Target, the bacterial small ribosomal subunit protein bS6: MQRMRFYEVTFIVDDQIGEESIKAEVKKIEDFIGNNGGKVEKTGSLGTRRFAYPIKKREHGYYSFIQFWADPPLLPSLESSLRLDEAILRYLIVAAPKKHSEEQNREESPETSEER

Starting nanobody (VHH): QVQLVESGGGLVQAGDSLRLSCAASGRPSDYSAMGWFRQALGKEREFVAVILLIFGLTYYTDSVKGRFTISRDNAKNTVYLQMNSLKPEDTAVYYCARGTWRSLWTFFETNGYRYWGQGTQVTVSS

A model of the two together, with the target as the first chain:
């Protein structure tokens, strides 16, 4: 796993498009990552939730996240794809913490070790 | 530079409601998480609630779900914690905190937040 880094994209899908179209949007993002050299680790959902305040004139939306490994150059491409997708109300991509397992909290980041 | 000032604490009876305010001196953040933590006597500071501003998303610790509501007023740079059906175990110093989005999980931990208020005491008697 050379130079790949761990990321998390959190995004809101317009839930007015219907459940099947929501599933298609999530899969579209997964496929984009996989087709561009990334590897999806986990996809999850917080379901449809009411916003604390309106977003793009909506009061609720479908929240999902994808945790994935990718080379950093994938990120601008993914961001461009999300920005152009009218069904995506908001998104944010962040570098995720290197802590994967909840039972294994003592690990240091491998990249902070010398050569490891 | 951000300063956070909590207010609205006090002594109330079990079953009462109380509304905490957190005023920020800097520009309110579209890019940040605003959280409430609490510290009971002799215990570590624990997560209560967070609002993730870019997403309008809220989270609560299990013991306060359905009773507490976090909200914000963009015009006044203020975040609120409405606390209903208060219980004696809610007695604590409540702290407002502000951090930058890093991942969904970092906002449950104190080290996800750079800026902290001085705290406001909430005491719930039976």
């Amino acid at each position: 796993m050379q130079r790949m880094r761990f990321y998390e994209v959190t995004f809101i899908v317009d839930d007015q498009i219907g459940e099947e179209s929501i599933k298609a949007e999530v899969k579209k993002i997964e496929d984009f990552i996989g087709n561009n050299g990334g590897k999806v680790e986990k996809t999850g959902s917080l379901g449809t939730r009411r916003f604390a305040y309106p977003i793009k004139k909506r009061e609720h939306g479908y929240y999902s996240f994808i945790q994935f490994w990718a080379d950093p150059p994938l990120l601008p491409s993914l961001e461009s794809s999300l920005r152009l997708d009218e069904a995506i109300l908001r998104y944010l991509i962040v570098a995720a913490p290197k802590k994967h397992s909840e039972e294994q909290n003592r690990e240091e980041s491998p990249e902070t070790s010398e050569e490891r | 530079q951000v300063q956070l000032v909590e207010s609205g604490g006090g002594l109330v009876q079990a079953g009462d409601s109380l509304r905490l305010s957190c005023a920020a001196s800097g520009r309110p953040s579209d890019y940040s998480a605003m959280g409430w933590f609490r510290q009971a006597l002799g215990k570590e500071r624990e997560f209560v609630a967070v609002i993730l501003l870019i997403f309008g998303l809220t989270y609560y610790t299990d013991s306060v779900k359905g009773r507490f509501t976090i909200s914000r007023d963009n015009a006044k740079n203020t975040v609120y914690l409405q606390m209903n059906s208060l219980k004696p175990e809610d007695t604590a110093v409540y702290y407002c905190a502000r951090g930058t989005w890093r991942s969904l999980w970092t906002f449950f931990e104190t080290n996800g937040y750079r800026y902290w208020g001085q705290g406001t005491q909430v005491t719930v008697s039976s």

The site is a β-sheet face with neighbouring loops. Target I12, L46, Y63, F65, L92 and V94 offer a largely hydrophobic surface, interspersed with polar E8, T10, R49 and R90, beside a loop carrying F51, A52, Y53 and I55. The nanobody starts with CDR2 along that loop, resting its F55 on the sheet, while CDR3 contributes W101 and L104. Numbering is sequential along each chain and follows no antibody scheme. All structures and binding effects here are computed, and would need experiments to confirm them.

## Candidate 1: I51V, S103Y

Pairing I51V in CDR2 with S103Y in CDR3 is predicted to impair binding severely. In the starting design, our first template, binder I51 only grazes target A52 and Y53, and binder S103 brushes target E8, V94 and P97. The candidate has no reliable pose to compare. Tyrosine may be too bulky there, or valine may support CDR2 less well.

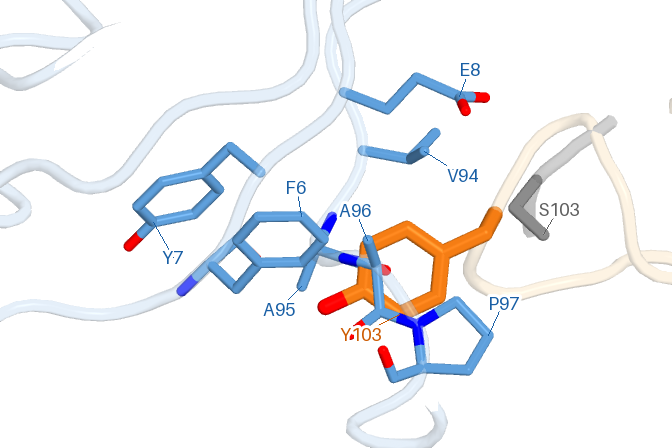
S103Y laid onto the earlier pose near target E8, V94 and P97, with the old side chain gray, the new one orange and target residues blue. The close-ups each come from a single predicted structure, whose polar contacts are dashed; the description keeps to bonds found in a majority of the models.

## Candidate 2: L53W, W101L, L104N

With L53W, W101L and L104N, computed binding goes down. The nanobody docks differently, and its residue 53 loses a backbone hydrogen bond to target Y53. Binder W101 covers target T10, L92 and V94, whereas leucine reaches only L92. Asparagine at 104 gives up both the backbone bond to target E8 and the packing against F65. Removing hydrophobic surface from CDR3 plausibly hurts, although no edit is tested alone.

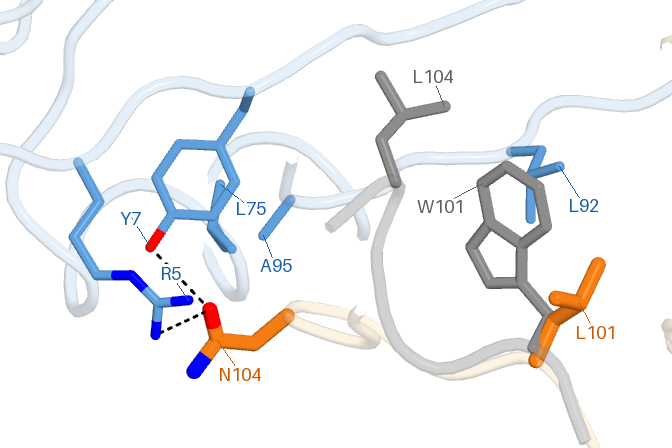
L104N and W101L, with the old binder laid onto the new pose near target Y7, L75 and L92.

## Candidate 3: G56A, L104I

G56A together with L104I is expected to enhance affinity greatly. Binder G56 offers only a backbone-to-backbone hydrogen bond with target A52. Alanine keeps it and nestles against target F51, A52, Y53 and I55, a nonpolar setting that should suit a methyl group. Isoleucine at 104 retains the backbone bond to target E8 and trades F65 for L46, which binder L57 releases as the pose shifts. Either edit could drive the gain, and both enter the template.

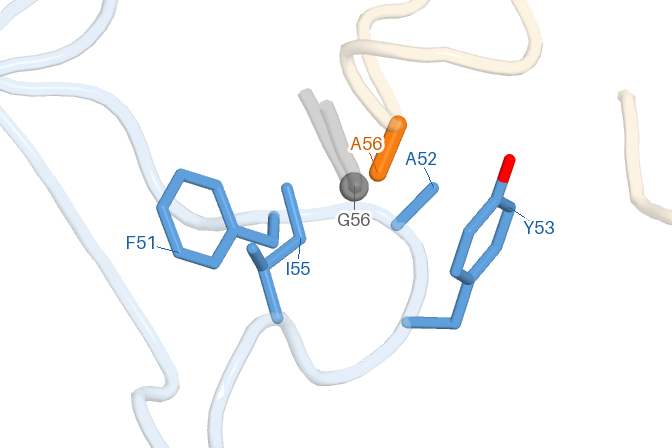
G56A beside target F51, A52, Y53 and I55.

## Candidate 4: Y31W, A56Y

Y31W plus A56Y sends computed binding sharply down. In CDR1, the template's Y31 leans on target L92, which tryptophan hardly reaches. Tyrosine at 56 keeps the bond to target A52 but stops packing against F51 and A52, and binder L53 loses its bond to target Y53. The large ring probably displaces CDR2 along the loop, though Y31W may share the blame.

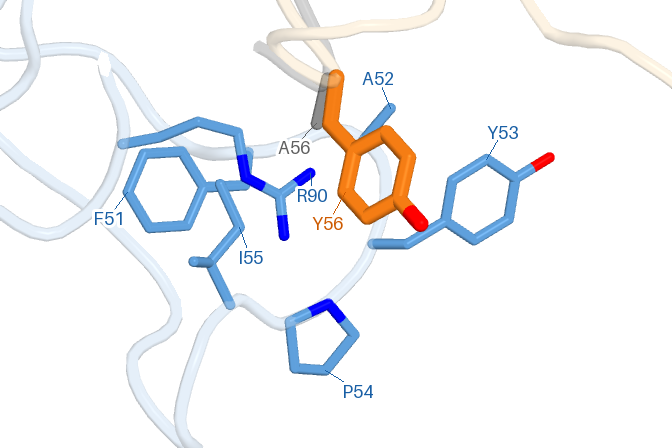
A56Y with target loop residues F51 to I55, and R90.

## Candidate 5: A56G, S103T

The reversion A56G, combined with S103T, is expected to reduce affinity substantially. Glycine preserves the backbone bond to target A52 but loses the packing around it. Binder S103 hydrogen-bonds to target E8 in the template, while threonine instead rests against E8, V94 and A96. Binder Y59 also gains contact with target L46. These additions apparently cannot replace the methyl group, the hydrogen bond, or both.

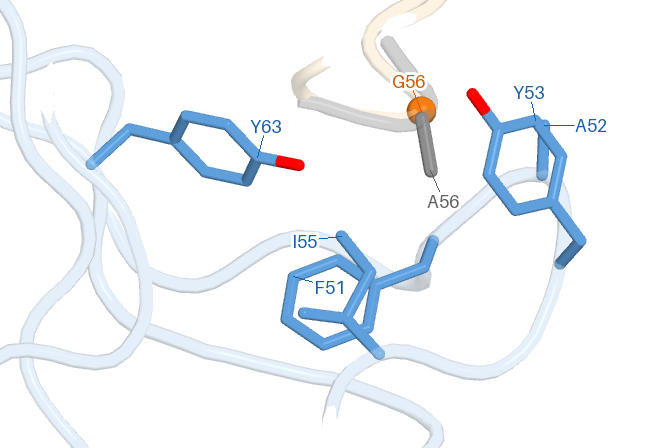
A56G among target F51, A52, Y53, I55 and Y63.

## Candidate 6: L53P, W105L, N111E

L53P, W105L and N111E together are predicted to impair binding heavily. In the template, binder L53 bonds through its backbone to target Y53, binder W105 lies against target F65, and binder N111 has no lasting partner. Proline restricts the backbone, leucine removes an aromatic ring and glutamate adds charge, but without a dependable pose the contacts cannot tell us which matters.

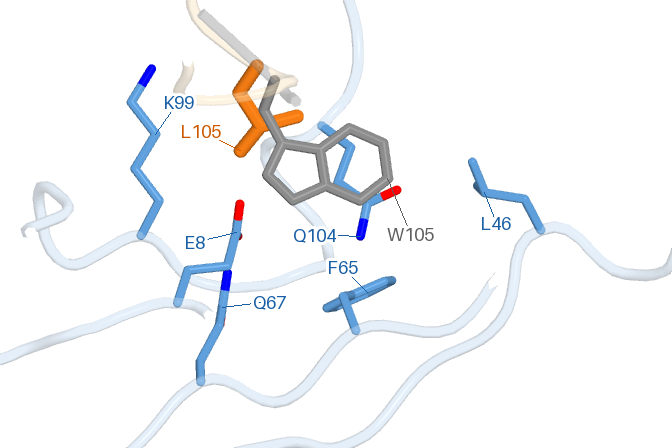
W105L laid onto the earlier pose near target F65, Q67 and K99.

## Candidate 7: N111T

Computed binding goes down with N111T alone. Neither side chain at this CDR3 position holds a steady contact with the target, so the interface offers no explanation. Asparagine may help shape the loop, since it adopts backbone conformations that β-branched threonine disfavors.

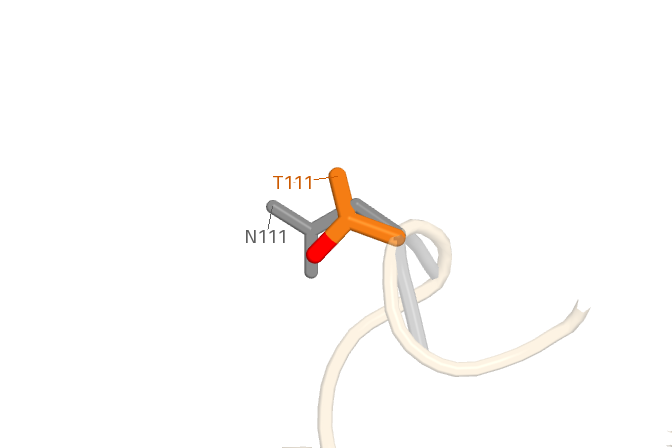
N111T, with the old binder laid onto the new pose and no target residue near enough to draw.

## Candidate 8: A56Q

The single edit A56Q is expected to reduce affinity. Glutamine meets the same target loop residues as alanine and keeps the bond to A52, yet the pose moves and binder L53 loses its bond to target Y53. That bond also disappears in the candidate carrying A56Y, suggesting that a larger side chain fits here only at its neighbours' expense. The template keeps alanine.

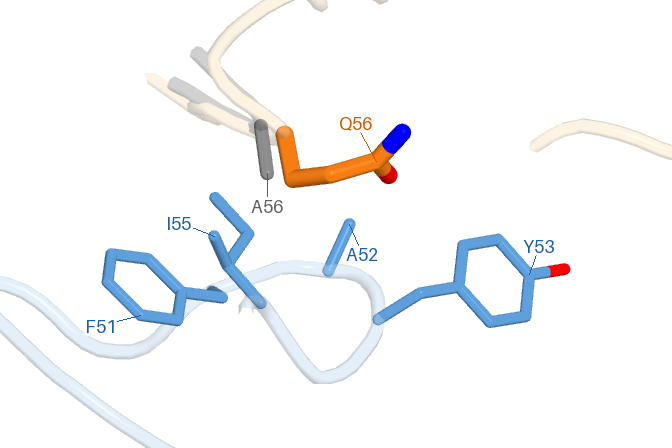
A56Q next to target F51, A52, Y53 and I55.

## Candidate 9: Y31V, R102Y

Combining Y31V and R102Y is predicted to impair binding. Valine loses the contact that binder Y31 makes with target L92. The new tyrosine at 102 takes up L92, where arginine only skimmed target V94, A95 and A96, and binder W101 slips off V94. The exchange seems to leave the sheet less well covered.

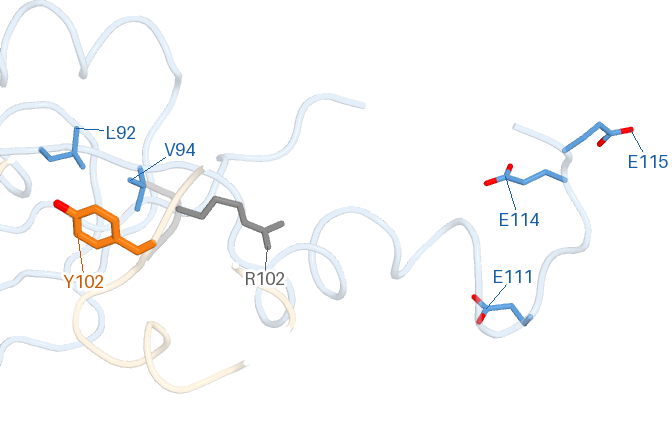
R102Y with target L92, V94, E111, E114 and E115.

## Candidate 10: F55Y, Y59W

F55Y with Y59W brings computed binding far down. Binder F55 contacts target T10, I12, Y63, R90, Y91 and L92; tyrosine retains T10, L92 and the backbone bond to Y63. Tryptophan at 59 sits more firmly on target L46 and R49, but binder W101 loses target T10. A hydroxyl can be costly to bury in hydrophobic surroundings, which is one possible cause. The extra bulk at 59 is another.

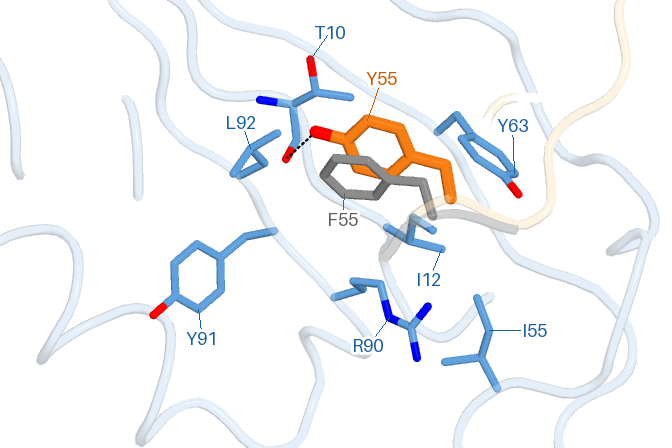
F55Y near target T10, I12, Y63, R90 and L92.

## Candidate 11: L53W, G112D

L53W and G112D leave predicted binding about the same. The bond from binder residue 53 to target Y53 uses the backbone and survives the swap, while binder residue 112 has no steady contact in either form. As the pose adjusts, binder Y31 reaches target V94 and binder I54 and R72 engage target Y53, but binder W105 leaves target F65. These changes may cancel out, and the template stays.

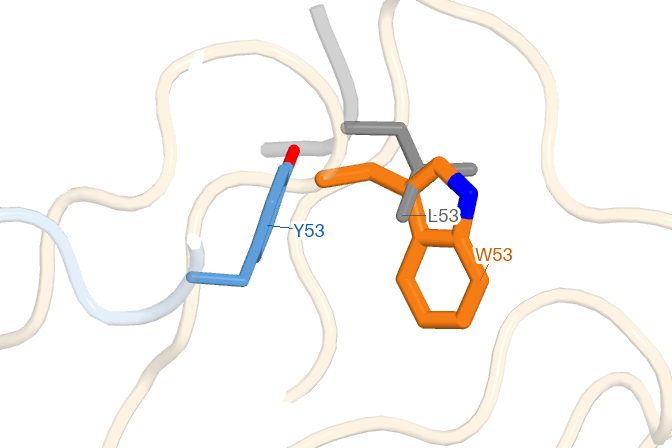
L53W beside target Y53.

## Candidate 12: W101Y

On its own, W101Y is predicted to improve binding. Tyrosine preserves tryptophan's packing against target L92 and V94 and turns the contact with T10 into a hydrogen bond. Binder L57 also regains target L46. A ring tipped with a hydroxyl seems well matched to this boundary between nonpolar and polar residues, and Y101 joins the template.

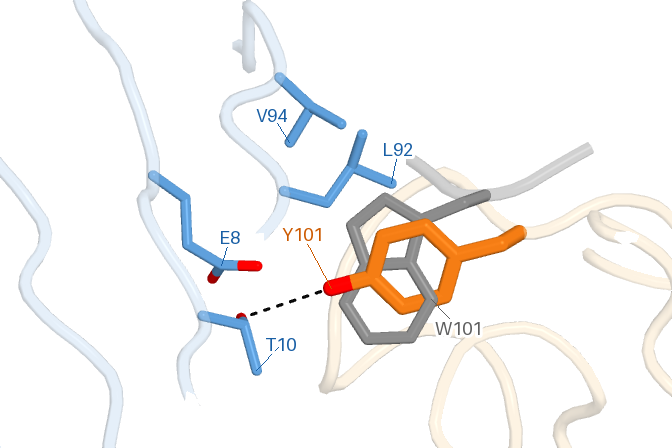
W101Y among target E8, T10, L92 and V94.

## Candidate 13: I54A, F55L, T106L

With I54A, F55L and T106L, computed binding goes up. Alanine at 54 keeps a backbone bond to target R90 but gives up packing against L92. Leucine at 55 holds target T10 and L92 and the backbone bond to Y63, shedding phenylalanine's other contacts. Leucine at 106 reaches target Q104, where threonine had no stable partner.

In the shifted pose, binder A56 and T58 gain backbone bonds to target Y63 and R49 respectively, and binder L53 settles against target Y53, although binder W105 leaves target F65. Smaller side chains may let CDR2 seat more closely. Leucine and tyrosine at 55 keep the same contacts, so lost packing alone is unlikely to explain candidate 10. All three edits pass into the template, their separate effects unknown.

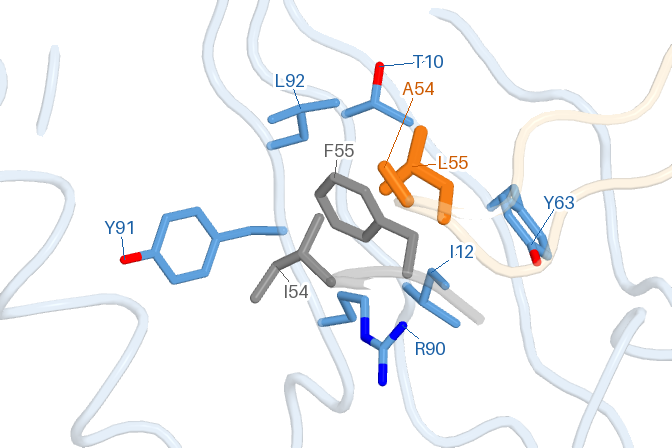
F55L and I54A near target T10, Y63, R90 and L92.

## Candidate 14: Y31T, L53P, W105L

Y31T, L53P and W105L make little difference to expected affinity. Threonine at 31 loosens the contact with target L92, and proline at 53 keeps the backbone bond to target Y53 without the packing. Binder W105 lies along target P97, K99 and H100, whereas leucine turns to F65. Elsewhere, binder L55 and F108 pick up target R90 and L46, while binder I104 stops packing against target E8. The template is unchanged. Tolerance of L53P and W105L here casts suspicion on N111E in candidate 6, though the backgrounds differ.

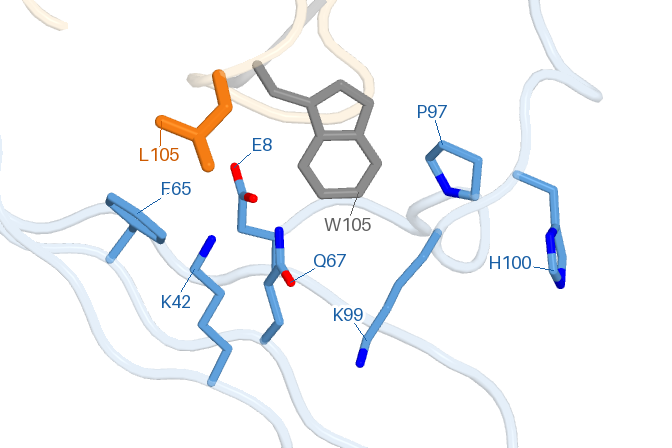
W105L with target F65, P97, K99 and H100.

## Candidate 15: P28T, T100P

After P28T in CDR1 and T100P in CDR3, computed binding is essentially level. Neither position holds a persistent target contact before or after, and both loops apparently tolerate the change in backbone freedom. Neither edit is kept.

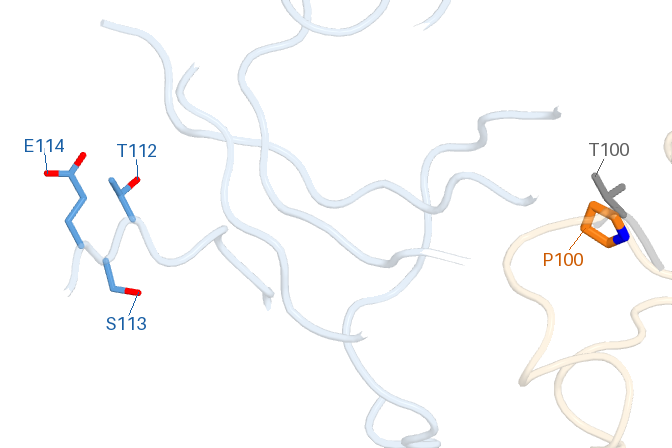
T100P with target T112, S113 and E114.

The best design overall is candidate 13: QVQLVESGGGLVQAGDSLRLSCAASGRPSDYSAMGWFRQALGKEREFVAVILLALALTYYTDSVKGRFTISRDNAKNTVYLQMNSLKPEDTAVYYCARGTYRSIWLFFETNGYRYWGQGTQVTVSS

It carries I54A, F55L, G56A, W101Y, L104I and T106L, has a confidently modelled interface, and is predicted to bind far better than the starting nanobody.

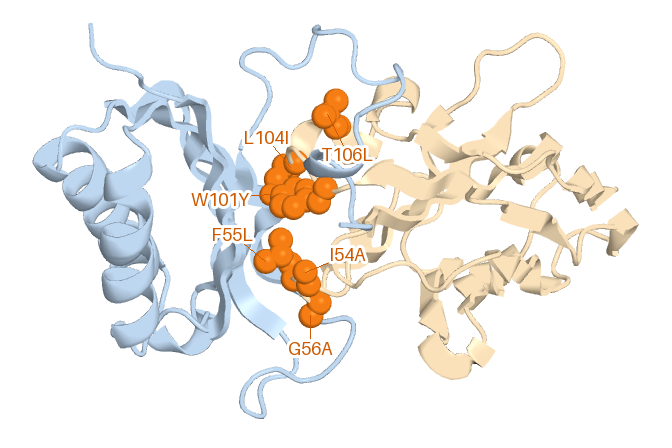
The whole final complex, with the target pale blue, the binder pale orange and side chains that differ from the start as orange spheres.

## What this target wants

The predictions favor a CDR2 whose backbone hydrogen-bonds to target R49, A52, Y53, Y63 and R90. Alanine is the preferred residue tried at binder position 56, apparently filling the space beside the target loop without crowding it. Alanine at 54 and leucine at 55 are favored as a set with leucine at 106, while binder L57 and Y59 cover target L46.

On the sheet, the models prefer tyrosine at binder position 101, packing against target L92 and V94 and hydrogen-bonding to E8 and T10. Small, polar S103 and hydrophobic I104 in the binder also engage target E8, with the isoleucine extending to L46 and F65.

The predictions argue against glutamine at binder position 56 and threonine at 111, even though the latter makes no steady contact. With less certainty, because the edits come in combinations, they also disfavor glycine or tyrosine at 56, tyrosine at 55 or 103, leucine at 101, asparagine at 104 and glutamate at 111.